Engineer: A loop phenylalanine, flanked by a glutamine and a threonine, marks this site on bacterial D-aminoacyl-tRNA deacylase. Our binder is a 91-residue miniprotein.

The target sequence is: MKVLMQRVSEAHVDVSGRTVGAIDNGLLLFIGIEKHDDTALVDRMVERIIGYRVFADERGKMNWDVRDAGGALLAISQFTLVADTRKGRRPSFSSAADPVLARPLYEHCVAQLKAHGLPVATGVFAAEMQVSLVNDGPVTFMLEM

The starting binder is: MKKFEYEKEMRSAEVSVYLGEGMFAFYEGSFKNEKEFQKFLKELLKFLKKLEKEYGDLEPIVQIFFKDKNGQVLMFVQASIEKMIERLKLN

Predicted structure:
Amino acid sequence: MKVLMQRVSEAHVDVSGRTVGAIDNGLLLFIGIEKHDDTALVDRMVERIIGYRVFADERGKMNWDVRDAGGALLAISQFTLVADTRKGRRPSFSSAADPVLARPLYEHCVAQLKAHGLPVATGVFAAEMQVSLVNDGPVTFMLEM
Amino acid sequence: MKKFEYEKEMRSAEVSVYLGEGMFAFYEGSFKNEKEFQKFLKELLKFLKKLEKEYGDLEPIVQIFFKDKNGQVLMFVQASIEKMIERLKLN
Repeated sequence: MKVLMQRVSEAHVDVSGRTVGAIDNGLLLFIGIEKHDDTALVDRMVERIIGYRVFADERGKMNWDVRDAGGALLAISQFTLVADTRKGRRPSFSSAADPVLARPLYEHCVAQLKAHGLPVATGVFAAEMQVSLVNDGPVTFMLEM
Repeated sequence: MKKFEYEKEMRSAEVSVYLGEGMFAFYEGSFKNEKEFQKFLKELLKFLKKLEKEYGDLEPIVQIFFKDKNGQVLMFVQASIEKMIERLKLN
């Protein structure tokens, strides 16, 4: 499982010209599920995301996680994220789960983020969409498990 | 459906295509201005049309990260290969 995490001052998802999810300050999460991922691994990744200290405290030091900062999450399924980035223009196989296998684990990830009491917006799984954002920083991490 | 618009902060795009059956294809390019951006989109269209011809029955999904000079994501776009081709033809 991989998650591309960006700190944002705002982000939103448009489907057919309509905004279907939006956050102000918080984290934009692009979530990639691998074939061998399970709910236990997803739960551990959720704990890493919500506890990741990428927000400045009152002294300007990176001591705050998203909850400390009062931020929200925008969670986007990005199922090619885990694919091999060898930059080949030829088709290749990957450890990435296909959309049908990825969907239940992505939905579980969203449910667990919400269960920790965080505001969570989403796009529409495997649908036509456009995500727009304003970077806050930049602060960007690829989390892997 | 709107054409892709160039933004002055954009410097590259990373394109990934899930072809179906666990297969993936990738495309990327860099651009410094509107002219190079439109050239990139034309080449991307050719690449996607080839994939649609070969894998269209699997209903491929196209994902694009547009990035700034530091590699930060500015925009993410997802669509079926057919819809992405239709949008690119507007450019």

Analyst: That is the target's Phe79, between Gln78 and Thr80. Every structure and binding outcome here comes from a predictive model, not from measurement. Each candidate is compared with the incumbent, the best design so far.

Engineer: What happens if the binder's Leu19 goes to Tyr in strand 1, and Phe76 to Leu in strand 4?

Analyst: Predicted affinity falls sharply, and the model cannot place the binder reliably. In the incumbent, Leu19 touches the target's Pro91, while Phe76 nestles against target Phe30, Ile76, Gln78 and Val131 and pairs backbones with Val131. Leucine may underfill that largely hydrophobic patch, though the tyrosine could also be responsible.

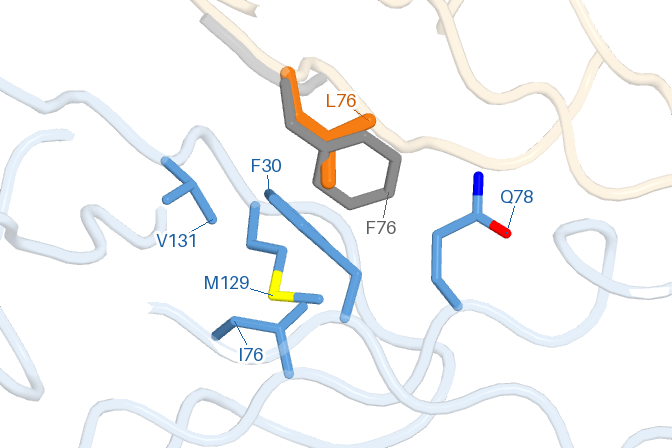
Phe76 to Leu is overlaid on the incumbent's pose, with the old side chain gray, the new one orange, and target Phe30, Ile76, Gln78 and Val131 blue. These views use one predicted model apiece and draw its polar contacts as dashes; the text goes by what most predictions agree on, which may be fewer bonds.

Engineer: How about Tyr27 to Ser in strand 2, with Gln63 to Glu in strand 3?

Analyst: The calculation strongly disfavors the pair and finds no dependable complex. Tyr27 lies against the target's Arg89, and Gln63 hydrogen bonds to target Gln78 and Thr80, including the Thr80 backbone. Serine gives up the ring, while glutamate replaces a hydrogen-bond donor with a charge. Either could be costly.

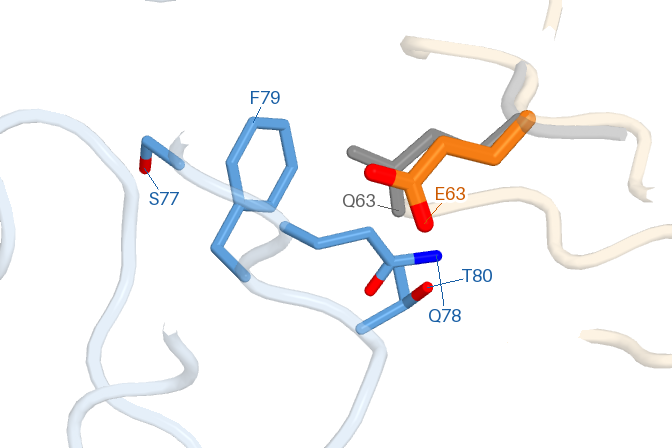
Gln63 to Glu is overlaid on the incumbent's pose beside target Gln78, Phe79 and Thr80.

Engineer: And Phe26 to Trp in strand 2, with Tyr55 to Asn in helix 1?

Analyst: These are predicted to weaken binding greatly, leaving the placement uncertain. Phe26 meets the target's Ala83 and Tyr55 its Pro91. Tryptophan might crowd the loop, or asparagine might leave the proline uncovered.

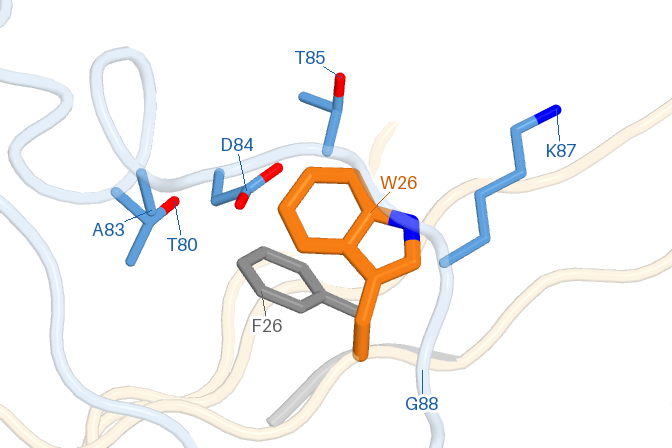
Phe26 to Trp is overlaid on the incumbent's pose near target Thr80, Ala83 and Thr85.

Engineer: What about Phe24 to Met in strand 2, and Gln72 to Tyr in a loop?

Analyst: Predicted affinity is much lower, with no trustworthy arrangement. Phe24 rests on target Thr80, Ser94 and Ala96, while Gln72 touches target Pro138 and hydrogen bonds to Thr140. Flexible methionine may stand in poorly for a flat ring, but the swaps' effects cannot be separated.

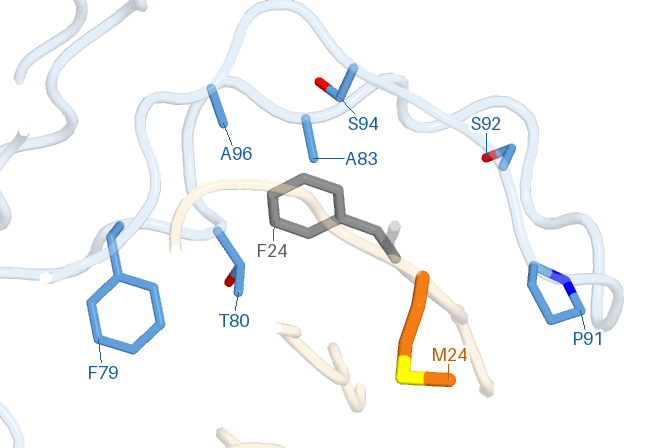
Phe24 to Met is overlaid on the incumbent's pose among target Thr80, Ser94 and Ala96.

Engineer: Suppose Phe24 goes to Pro, and the binder's own Gln78, in strand 4, to Val?

Analyst: That is heavily disfavored by the calculation, and the docking is unresolved. Phe24 shares a backbone hydrogen bond with the target's Ser92, which proline, lacking an amide hydrogen, could disturb. Binder Gln78 pairs backbones with target Met129 and hydrogen bonds to the Ala127 backbone, a bond valine's side chain cannot make.

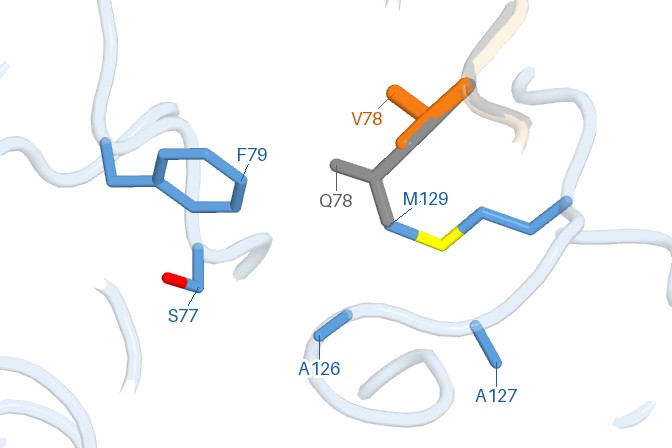
Binder Gln78 to Val is overlaid on the incumbent's pose near target Ala126, Ala127 and Met129.

Engineer: What of Ser16 to Gly in strand 1, with Leu88 to Ala in helix 2?

Analyst: Predicted affinity rises, and both swaps enter the incumbent. Ser16 hydrogen bonds to the target's Thr80, whereas glycine only grazes Phe79, Thr80 and Phe93. Position 88 has no lasting target contact either way. Binder Phe24 trades Thr80 for Phe93, and Phe26 gains Pro91 and Phe93, as Leu19 and Met23 let go of them. Removing the serine may let the rings settle better, though Ala88 could contribute indirectly.

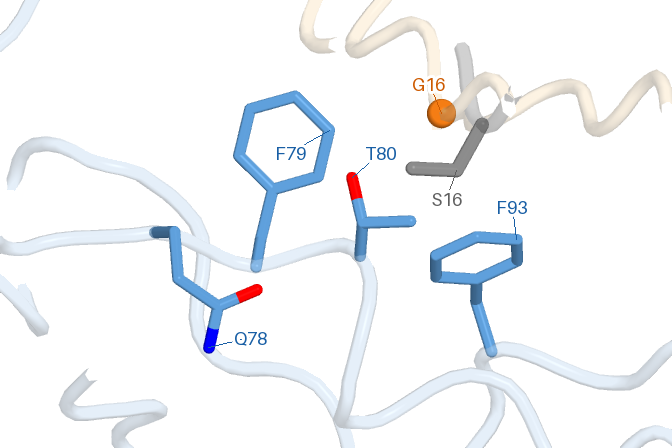
Ser16 to Gly is shown beside target Phe79, Thr80 and Phe93.

Engineer: What about Lys67 to Tyr in strand 3, and loop Gln72 to Arg?

Analyst: They are predicted to strengthen binding, so both are carried forward. Tyr67 brushes the target's Leu81, where lysine has no stable contact. Arg72 keeps target Pro138 but loses Thr140, and binder Val73 loses its hydrogen bond to Asn135. Meanwhile, the Gly16 backbone gains a hydrogen bond to target Thr80, and binder Gln78 gains one to the Val124 backbone. The benefit may come from this resettling, and neither swap can claim it alone.

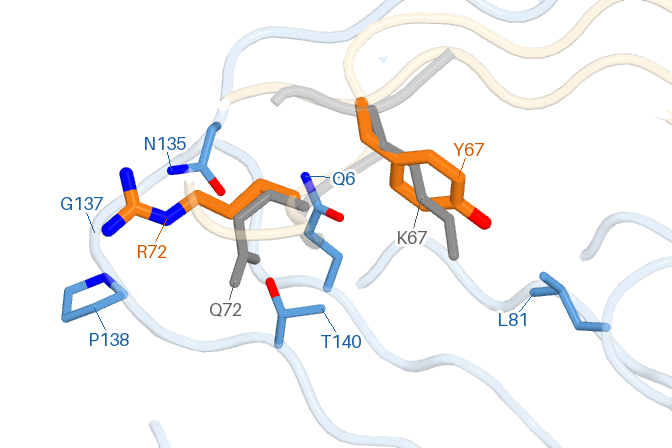
Gln72 to Arg and Lys67 to Tyr are shown with target Leu81, Pro138 and Thr140.

Engineer: How do Gln63 to Val and binder Gln78 to Asn fare?

Analyst: Predicted affinity drops steeply, and no convincing complex forms. Gln63 now hydrogen bonds to the target backbone at Phe79 and Thr80, and binder Gln78 at Val124 and Ala127. Valine has no polar tip, and asparagine is a carbon shorter, so either set of bonds could be lost.

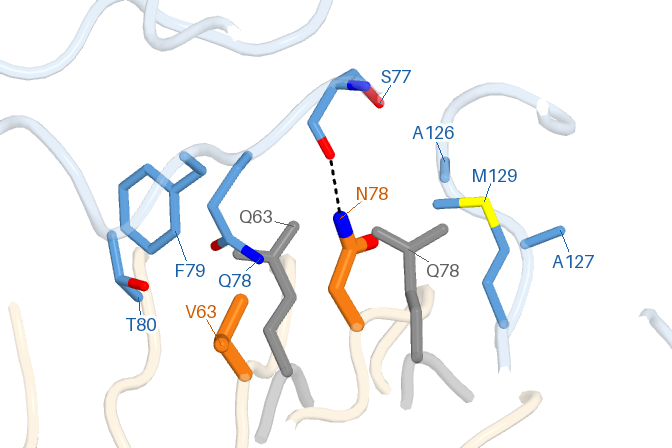
Binder Gln78 to Asn and Gln63 to Val are shown with target Phe79, Thr80, Ala127 and Met129.

Engineer: And Tyr18 to Phe in strand 1, with Gln63 to Glu?

Analyst: The calculation disfavors this by a wide margin, with no settled binding mode. Tyr18 leans on target Phe79, Asp98 and Pro99, and phenylalanine keeps its ring. I suspect the glutamate more, since it cannot donate to backbone carbonyls, but it never appears alone.

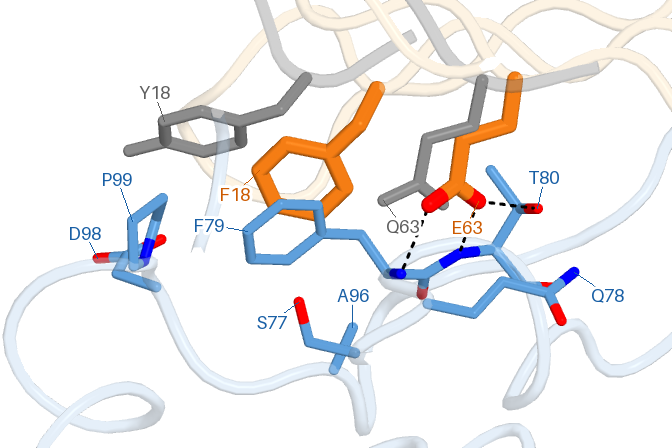
Gln63 to Glu and Tyr18 to Phe are shown with target Phe79, Thr80, Asp98 and Pro99.

Engineer: What about Glu7 to Asn in a loop, and Met23 to Leu in strand 2?

Analyst: Binding is predicted to weaken severely, and the binder's position becomes unclear. Neither original residue holds a persistent target contact in the incumbent, so the contacts don't explain this.

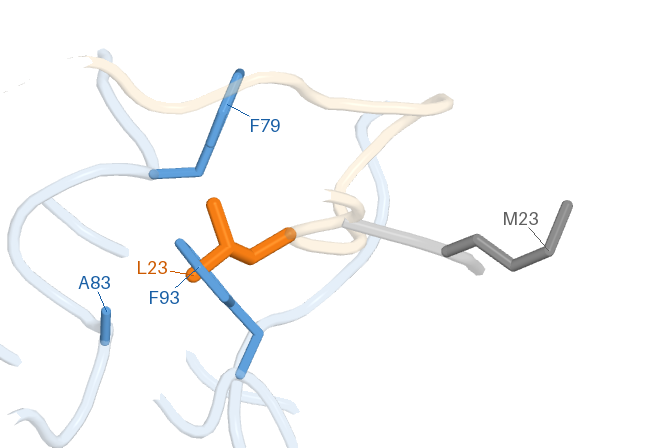
Met23 to Leu is overlaid on the incumbent's pose near target Phe79, Ala83 and Phe93.

Engineer: Suppose Phe65 goes to Trp in strand 3, and loop Val73 to Ile?

Analyst: Predicted affinity is far lower, although the complex holds together. Trp65 meets the same target residues as phenylalanine: Phe30, Gln78, Thr80 and Leu81. Ile73 keeps Phe30 and adds Leu4, but loses valine's backbone hydrogen bond to target Gln6. The Gly16 bond to Thr80, the binder Gln78 bond to Val124 and the Phe26 contact with Thr85 also disappear. Extra bulk may be nudging the binder out of place.

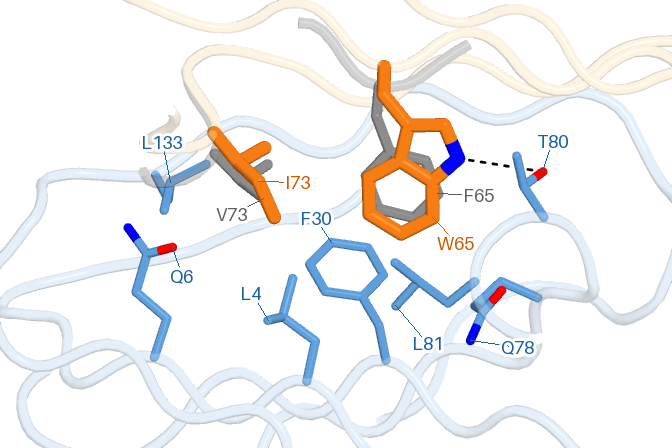
Phe65 to Trp and Val73 to Ile are shown with target Leu4, Gln6, Phe30 and Leu81.

Engineer: How about Leu58 to Lys in helix 1, with Arg72 to Gln?

Analyst: Predicted affinity is essentially unchanged, so the incumbent stays. Position 58 makes no sustained target contact with either residue. Gln72 keeps target Pro138 and regains the Thr140 hydrogen bond, while binder Gln78 loses its bond to Val124. These may offset each other.

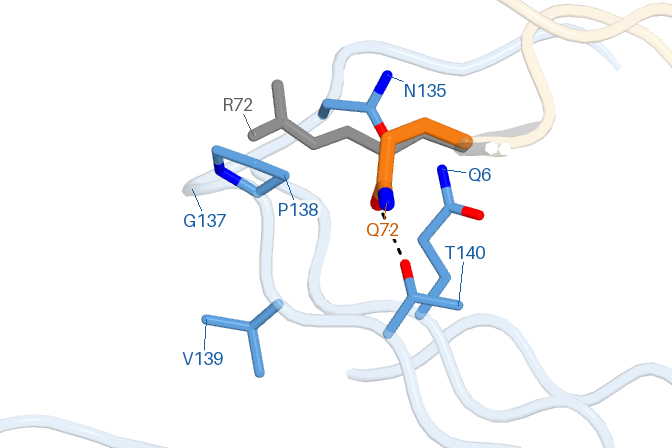
Arg72 to Gln is shown near target Asn135, Pro138 and Thr140.

Engineer: And Gly16 to Ser together with Arg72 to Gln?

Analyst: This is strongly disfavored by the calculation, which cannot locate the binder with confidence. Gly16 bonds through its backbone to target Thr80, and Arg72 touches Pro138. Since Gln72 is tolerated in the previous candidate, suspicion falls on serine, which may hinder that close approach. Still, the starting design docks with both residues, so context matters.

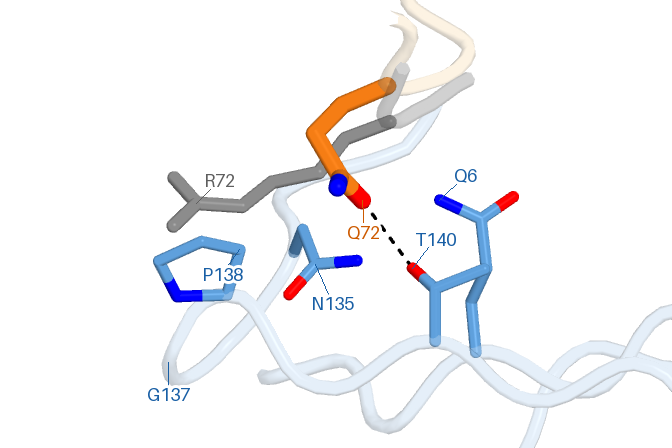
Arg72 to Gln is shown with target Gln6, Pro138 and Thr140.

Engineer: What of Phe65 to Tyr, with Ala79 to Val in strand 4?

Analyst: Predicted affinity falls a long way, and the geometry is uncertain. A hydroxyl at 65 might be buried without a partner near the target's Phe30 and Leu81. Binder Ala79 only skims target Glu128, and valine may be too bulky there.

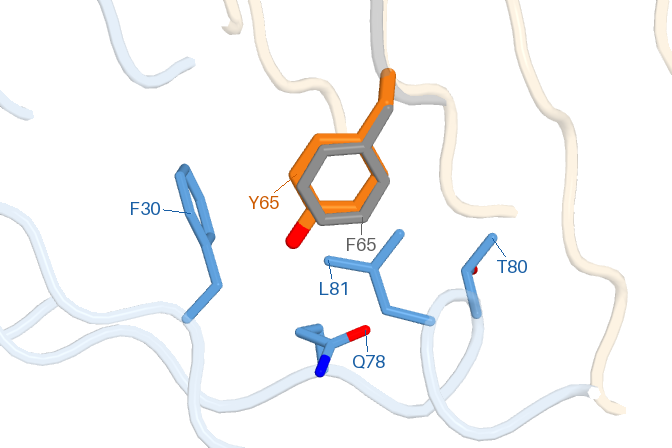
Phe65 to Tyr is overlaid on the incumbent's pose among target Phe30, Gln78, Thr80 and Leu81.

Engineer: How do Phe24 to Tyr and, in strand 4, Leu74 to Lys fare?

Analyst: The calculation is about indifferent, and neither is kept. Tyr24 retains the contacts with target Phe79, Phe93 and Ala96, suggesting that the ring is what counts. Lys74, like leucine, only glances off target Leu133. The Gly16 bond to Thr80 is lost without evident cost.

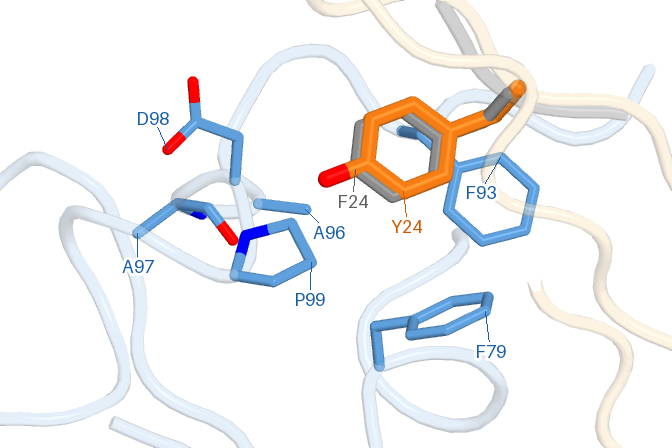
Phe24 to Tyr is shown against target Phe79, Phe93 and Ala96.

Engineer: What about Phe65 to His with binder Gln78 to Asn?

Analyst: The pair is predicted to weaken binding markedly, with no reliable fit. Histidine brings a smaller, polar ring to the target's Phe30 and Leu81, and asparagine may fall short of the Val124 and Ala127 backbone. Either could account for it.

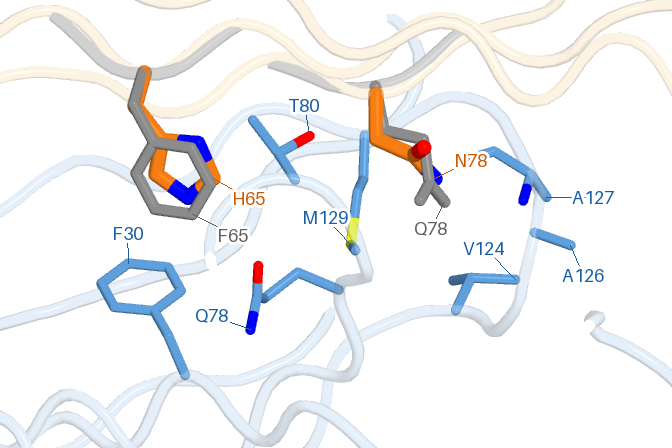
Binder Gln78 to Asn and Phe65 to His are overlaid on the incumbent's pose near target Phe30, Val124 and Ala127.

Engineer: And Ala25 to Met in strand 2, with Arg87 to Val in helix 2?

Analyst: Predicted affinity is much lower, and the binder's placement is doubtful. Ala25 lightly touches the target's Phe93, where methionine might not fit. Arg87 hydrogen bonds to target Gln130, which valine's side chain cannot do.

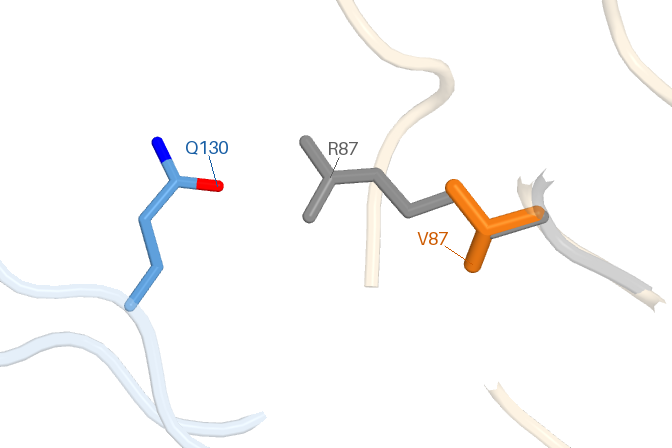
Arg87 to Val is overlaid on the incumbent's pose beside target Gln130.

Engineer: Which design comes out best?

Analyst: The one carrying Ser16 to Gly, Lys67 to Tyr, Gln72 to Arg and Leu88 to Ala. Its interface is confidently modelled, and its predicted affinity is far above the start's.

Its sequence is: MKKFEYEKEMRSAEVGVYLGEGMFAFYEGSFKNEKEFQKFLKELLKFLKKLEKEYGDLEPIVQIFFYDKNGRVLMFVQASIEKMIERAKLN

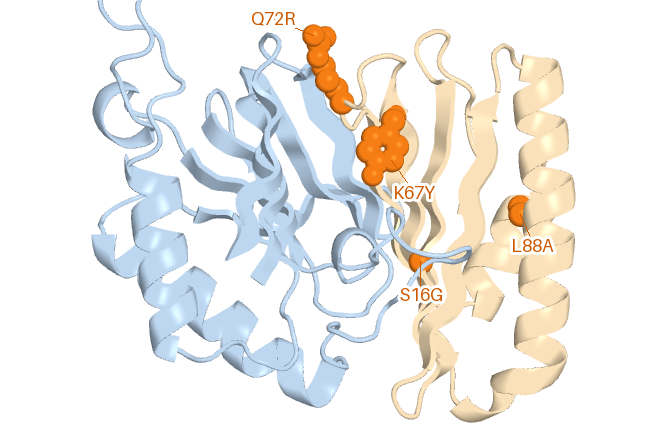
The final complex shows the target in pale blue, the binder in pale orange, and side chains that differ from the start as orange spheres.

Engineer: So what does this target want from a binder?

Analyst: The predictions favor a strand that pairs with the target's Met129 and Val131, with binder Phe76 and Phe65 covering the patch around target Phe30. They favor aromatic rings at binder positions 18, 24 and 26, against the loop residues from target Phe79 to Pro99, and glycine at 16 beside Thr80. Glutamines at binder 63 and 78 supply hydrogen bonds to the target backbone, while helix 2 adds Arg87 to target Gln130 and a salt bridge from Lys83 to target Glu128.

Position 72 appears to accept Arg or Gln, and 24 Phe or Tyr. Because the swaps come in pairs, individual blame is inferred, but the predictions argue against shortening or charging those two glutamines, enlarging Phe65 or making it polar, and removing the rings at 24 or 76.